Interviewer: The target is a DUF2553 family protein from Paenibacillus: MIRTFQSNERVEAIEFKDLSTIQPIISFTGMSVNVAFAPDGTLKSVTLKKDKTELVAIPGQFIYKNDTGTCGICNYEYLAEKYKEVTGAEK

The starting minibinder is: SGEERRERRALRRMAREVLRLARRRIREAARAGAKNFVTVLKIARSLVRVLRRRLRRGELTVEMLARVRRALEEVAELAASEPNQ

Where do they meet?

Designer: Every structure and outcome here is computed, and nothing is measured. The binder's second and third helices face a target helix carrying Leu19, Ile22, Gln23 and Ile26, a strand carrying Val33, Val35 and Phe37, and a loop that includes Pro39 to Thr42. Mutations are always in the binder, and each variant is compared with the parent, the best design so far.

Interviewer: Take p.Asn36Ser/p.Arg67Ser/p.Ala71Arg/p.Ala79Glu. Arg67 hydrogen-bonds to target Asp40's backbone, Asn36 grazes target Gln23, Ala71 grazes target Leu19 and Phe37, and Ala79 has no steady contact. Is this a predicted improvement or a liability?

Designer: A severe liability, with no reliable pose predicted. Losing Arg67's hold on the target loop may contribute, but no mutation is isolated.

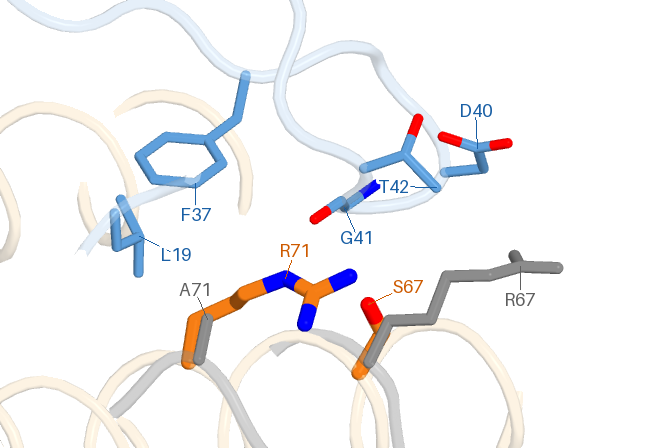
Binder p.Arg67Ser/p.Ala71Arg, with old side chains gray, new ones orange, and target Leu19, Phe37 and Asp40 to Thr42 blue. Dashes in these pictures mark polar contacts in a single prediction; only those that persist from model to model count as bonds in the text.

Interviewer: In p.Asn36Thr/p.Leu47Ala/p.Arg67Gln/p.Ala71Met, three of those positions change along with Leu47, which rests on target Phe37. What is the impact?

Designer: Predicted binding strength falls sharply, and the binder's placement becomes uncertain. Alanine may leave the aromatic ring uncovered, while Arg67 is again missing.

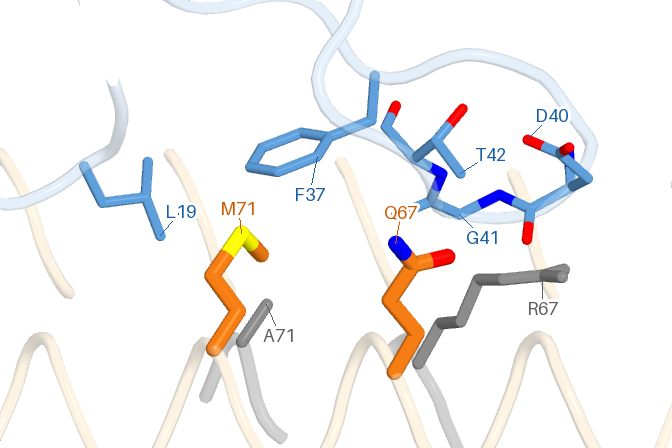
Binder p.Arg67Gln/p.Ala71Met, overlaid on the parent's pose, near target Leu19, Phe37 and Asp40.

Interviewer: Binder Ile43 sits against target Leu19, Val35 and Phe37. What's the outcome of p.Ile43Lys?

Designer: A large predicted reduction, without a convincing pose. Burying a charge among these hydrophobic side chains is probably costly.

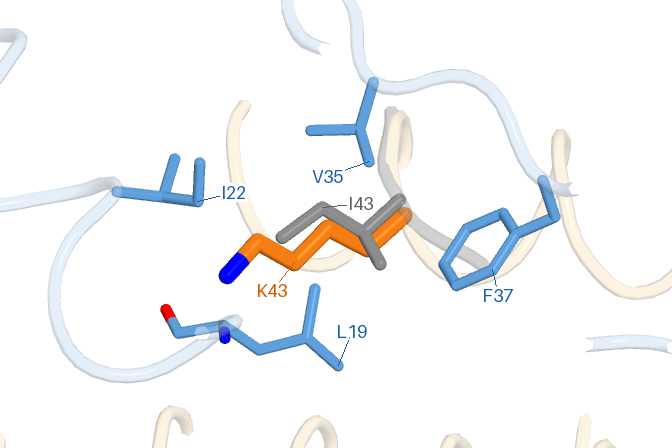
Binder p.Ile43Lys, overlaid on the parent's pose, among target Leu19, Ile22, Val35 and Phe37.

Interviewer: With p.Asn36Trp/p.Lys42Ile/p.Ile43Met/p.Arg67Ser, three familiar positions change, plus Lys42, which hydrogen-bonds to target Val33's backbone. Is the interaction likely to be reinforced?

Designer: No, it is predicted to be badly undermined, and no dependable complex emerges. Removing two side chains that bond to the target backbone could explain it, as could the other substitutions.

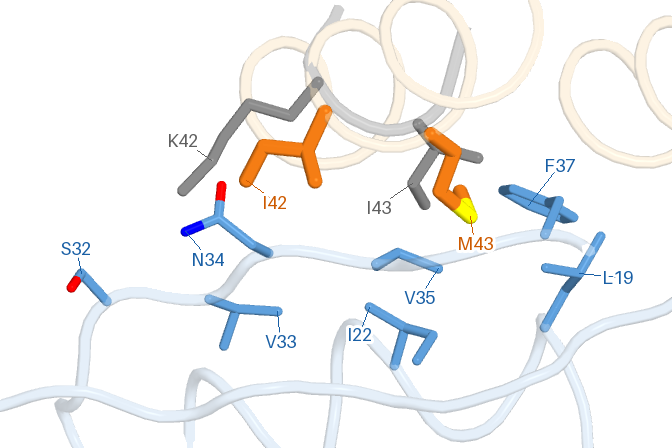
Binder p.Lys42Ile/p.Ile43Met beside target Leu19, Val33, Val35 and Phe37.

Interviewer: For p.Leu47Lys/p.Ala71Gln, replacing the leucine on target Phe37 and the alanine that brushes it, which way does binding move?

Designer: Upward: predicted binding improves, and this becomes the parent. Lys47 still lies against target Phe37, presumably through its hydrocarbon stem, and Gln71 hydrogen-bonds to the backbone of target Asp40 and Gly41. The pose shifts, so binder Asn36 meets target Ile26, Val40 meets target Gln23, and Arg54 bonds to target Asp40's backbone. Binder Ser46 and Val50 loosen their hold on the strand. The new loop bonds plausibly help, though neither mutation can take sole credit.

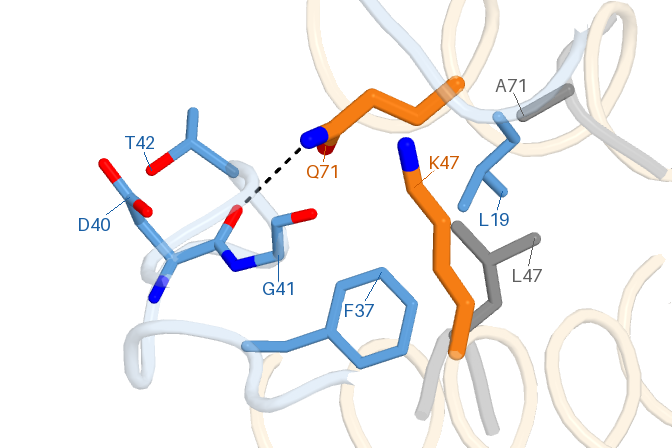
Binder p.Leu47Lys/p.Ala71Gln, with the old binder overlaid on the new pose, near target Phe37, Asp40 and Gly41.

Interviewer: Consider p.Lys47Val/p.Arg54Ser/p.Leu78Ile/p.Asn84Thr. Besides those Lys47 and Arg54 contacts, Leu78 touches target Leu19, and Asn84's backbone bonds to target Gln23. Improvement or liability?

Designer: A major predicted liability, leaving no trustworthy pose. The shorter side chains at 47 and 54 may fail to reach their partners.

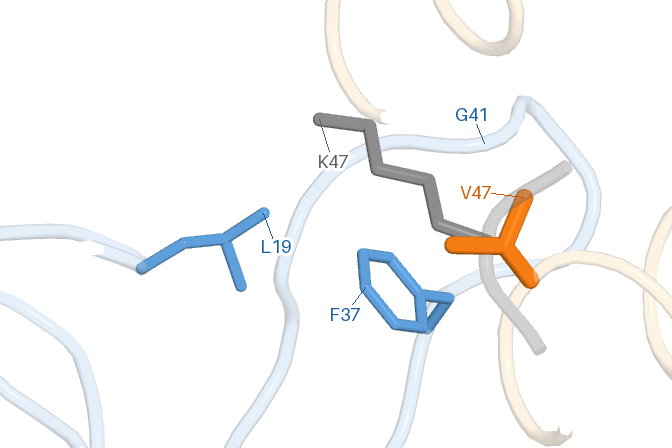
Binder p.Lys47Val near target Leu19, Phe37 and Gly41.

Interviewer: In p.Ala34Pro/p.Lys47Leu, a loop alanine without steady contacts changes, and the lysine on target Phe37 reverts. What is the effect?

Designer: Computed binding strength drops steeply, and the docking is unresolved. The shifted pose may depend on lysine, or proline may distort the binder's loop.

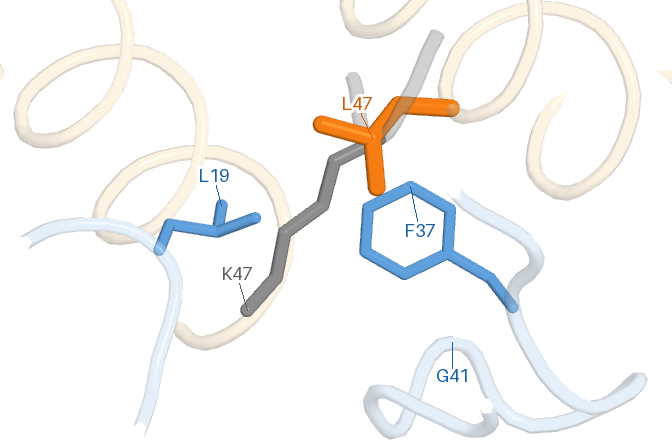
Binder p.Lys47Leu near target Leu19, Phe37 and Gly41.

Interviewer: Binder Val40 touches target Gln23. What comes of p.Val40Leu?

Designer: A predicted improvement, which is carried forward. Leu40 reaches target Leu19 and Ile22 as well as Gln23. Binder Asn36 gains a hydrogen bond to target Ser27, while binder Asn84 lets go of target Gln23. The longer side chain probably fills hydrophobic space that valine leaves open.

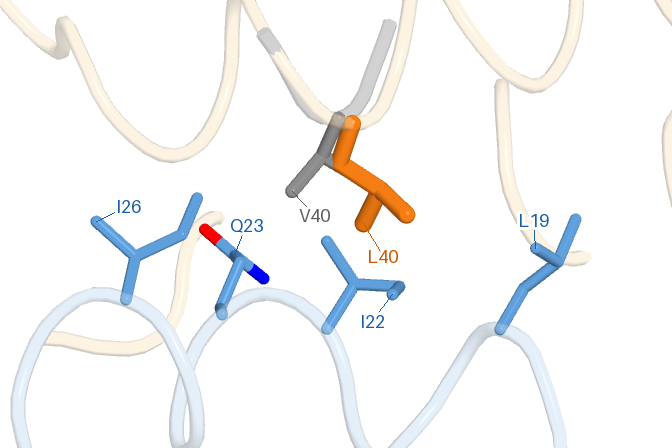
Binder p.Val40Leu beside target Leu19, Ile22, Gln23 and Ile26.

Interviewer: Binder Ser46 now only skims target Phe37, and Val50 rests on target Pro39. Is p.Ser46Gln/p.Val50Ile likely to reinforce the interaction?

Designer: No, it is expected to weaken it greatly, with no clear pose. Both side chains grow, possibly crowding the target's strand and loop.

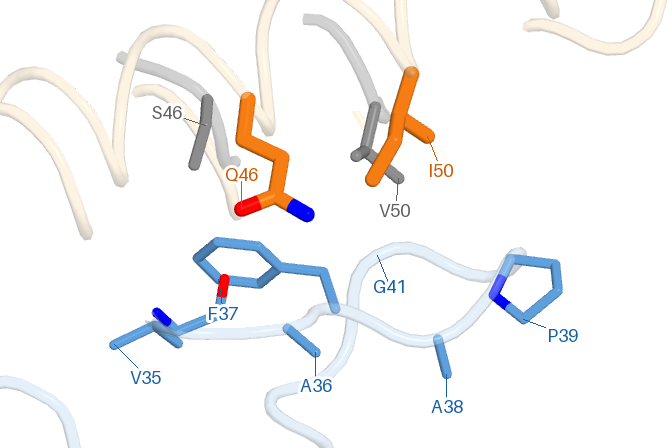
Binder p.Ser46Gln/p.Val50Ile along target Val35 to Pro39.

Interviewer: And the direction for p.Ser46Ile, changing only that lightly engaged serine?

Designer: Steeply downward in the prediction, again without a reliable placement. Together, these variants suggest that position 46 has little room for bulk.

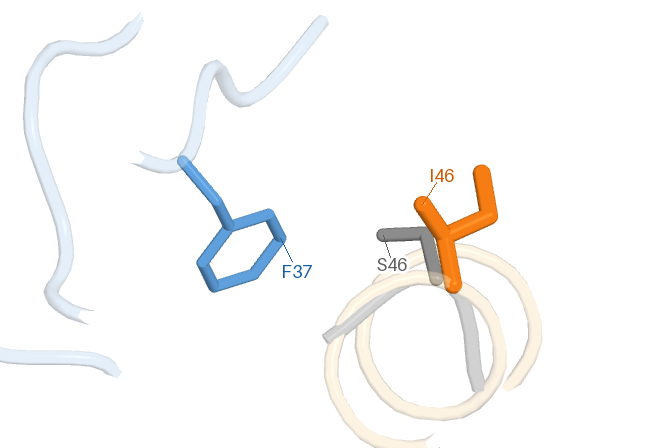
Binder p.Ser46Ile beside target Phe37.

Interviewer: Binder Thr39 lies on target Ile26, next to Leu40's contacts on that helix. Does p.Thr39Ile/p.Leu40Val help or hurt?

Designer: It hurts predicted binding badly. Ile39 keeps target Ile26, but Val40 loses target Leu19 and Ile22, and the bond to target Ser27 disappears. Undoing leucine's packing is a likely cause, though Ile39 may contribute.

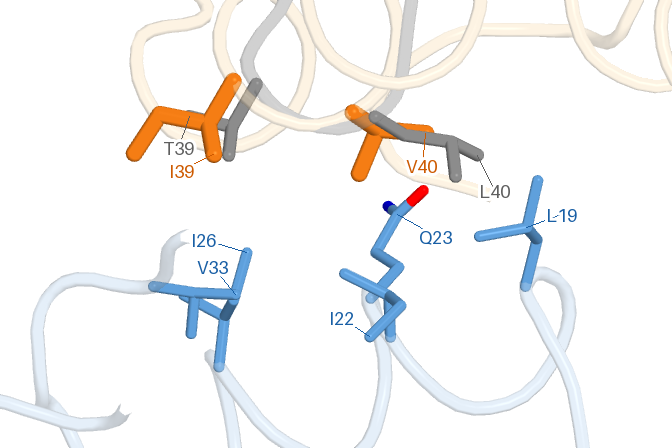
Binder p.Thr39Ile/p.Leu40Val near target Leu19, Ile22, Gln23 and Ile26.

Interviewer: What is the impact of p.Leu40Met, replacing the leucine against target Leu19, Ile22 and Gln23?

Designer: Modelled binding strength decreases. Met40 trades target Gln23 for Ser20. At the target loop, binder Lys47 and Leu51 gain contacts, but Val50 and Arg54 lose packing, and Gln71 loses its bond to target Asp40. Unbranched methionine may seat the helix differently.

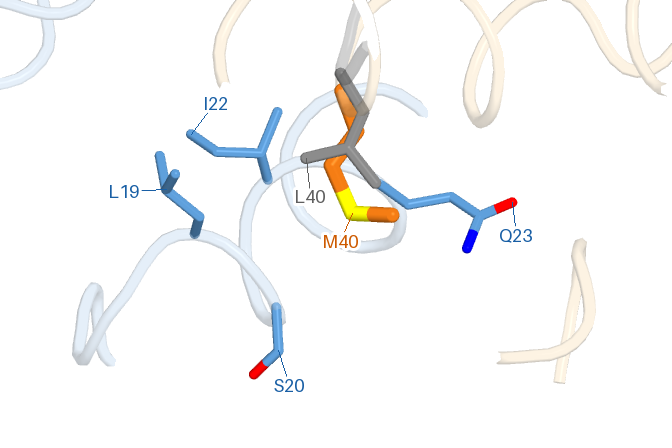
Binder p.Leu40Met beside target Leu19, Ser20, Ile22 and Gln23.

Interviewer: Back at the isoleucine on target Leu19, Val35 and Phe37, what's the outcome of p.Ile43Asn?

Designer: A large reduction in predicted binding, with no credible pose. Even an uncharged polar group seems ill-suited to this oily patch.

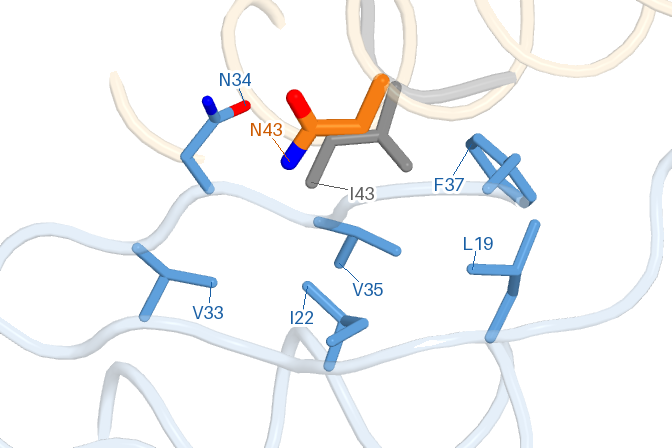
Binder p.Ile43Asn, overlaid on the parent's pose, among target Leu19, Val35 and Phe37.

Interviewer: Now p.Asn36Val/p.Leu40Tyr/p.Leu51His/p.Pro83Gln. Asn36 and Leu40 hold the target helix, Leu51 brushes target Asp40 and Gly41, and Pro83 brushes target Gln23. Is reinforcement likely?

Designer: No, the prediction is far poorer and the pose uncertain. Valine's side chain cannot bond to target Ser27, and tyrosine may be too large, but the effects cannot be separated.

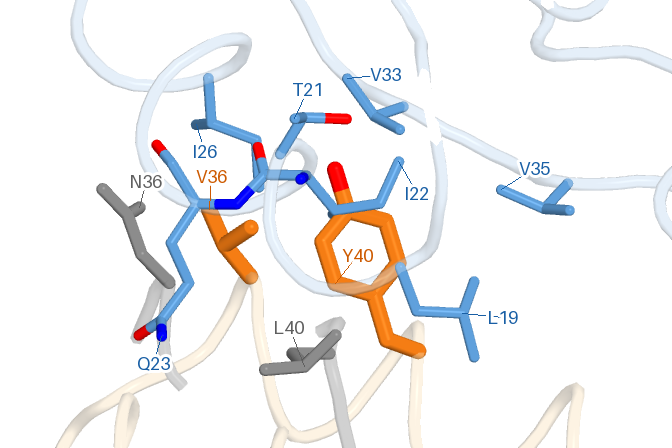
Binder p.Asn36Val/p.Leu40Tyr, overlaid on the parent's pose, near target Leu19, Ile22, Gln23 and Ile26.

Interviewer: Which direction for p.Ile43Trp, where isoleucine meets target Leu19, Val35 and Phe37?

Designer: Downward: predicted binding deteriorates greatly, with no settled pose. Tryptophan is hydrophobic but bulky, so size probably matters here alongside polarity.

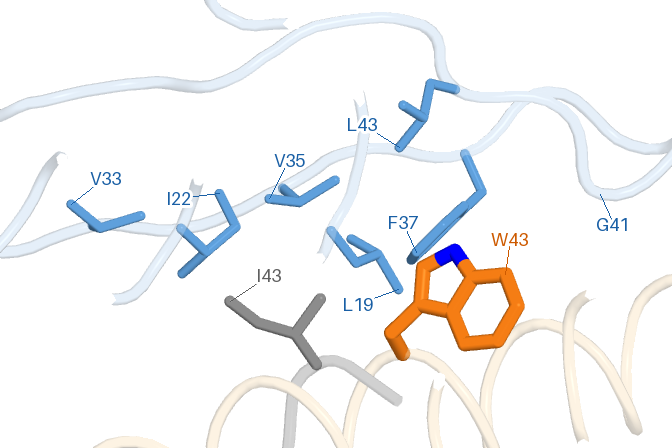
Binder p.Ile43Trp, overlaid on the parent's pose, among target Leu19, Ile22, Val35 and Phe37.

Interviewer: In p.Leu21Phe/p.Ala34Asn/p.Arg54Tyr/p.Glu59Gly, only Arg54 has a steady contact, touching target Asp40 and bonding to its backbone. Improvement or liability?

Designer: It improves predicted binding and becomes the parent. Tyr54 lies against target Pro39 and Asp40, although arginine's hydrogen bond goes, as does Gln71's to target Gly41. Aromatic rings often pack well on proline, which may explain the gain. The other new residues make no steady target contact, but could act indirectly.

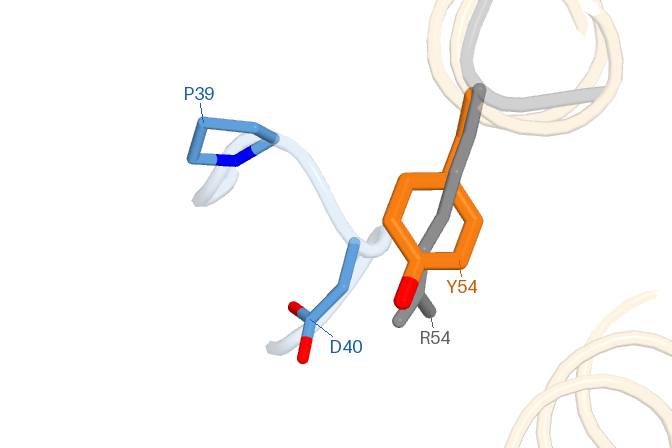
Binder p.Arg54Tyr beside target Pro39 and Asp40.

Interviewer: Which design is best overall?

Designer: That one, carrying p.Leu21Phe/p.Ala34Asn/p.Val40Leu/p.Leu47Lys/p.Arg54Tyr/p.Glu59Gly/p.Ala71Gln. It is predicted to bind far better than the start, with a confidently modelled interface: SGEERRERRALRRMAREVLRFARRRIREAARAGNKNFVTLLKIARSKVRVLRRYLRRGGLTVEMLARVRRQLEEVAELAASEPNQ

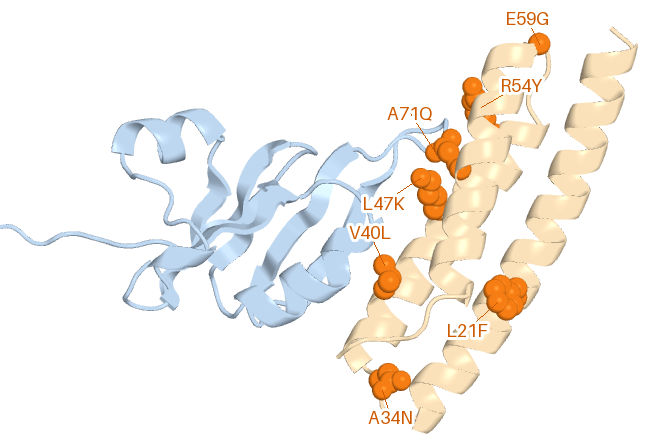
The final complex, with the target pale blue, the binder pale orange, and side chains that differ from the start as orange spheres.

Interviewer: What does this target want from a binder?

Designer: The predictions favor a closely fitted hydrophobic centre: isoleucine at 43 against target Leu19, Val35 and Phe37, and leucines at 40 and 78 on the target helix. Binder Asn36 and Thr39 cover target Ile26, with the asparagine also bonding to target Ser27. Toward the other end, they favor Lys47 on target Phe37 together with Gln71 bonding to the loop backbone, and Val50 and an aromatic Tyr54 around target Pro39.

They disfavor charged, polar or oversized residues at 43, bulk at 46, and valine or methionine in place of Leu40. Evidence at the other positions is less direct, because those that change do so only alongside other mutations.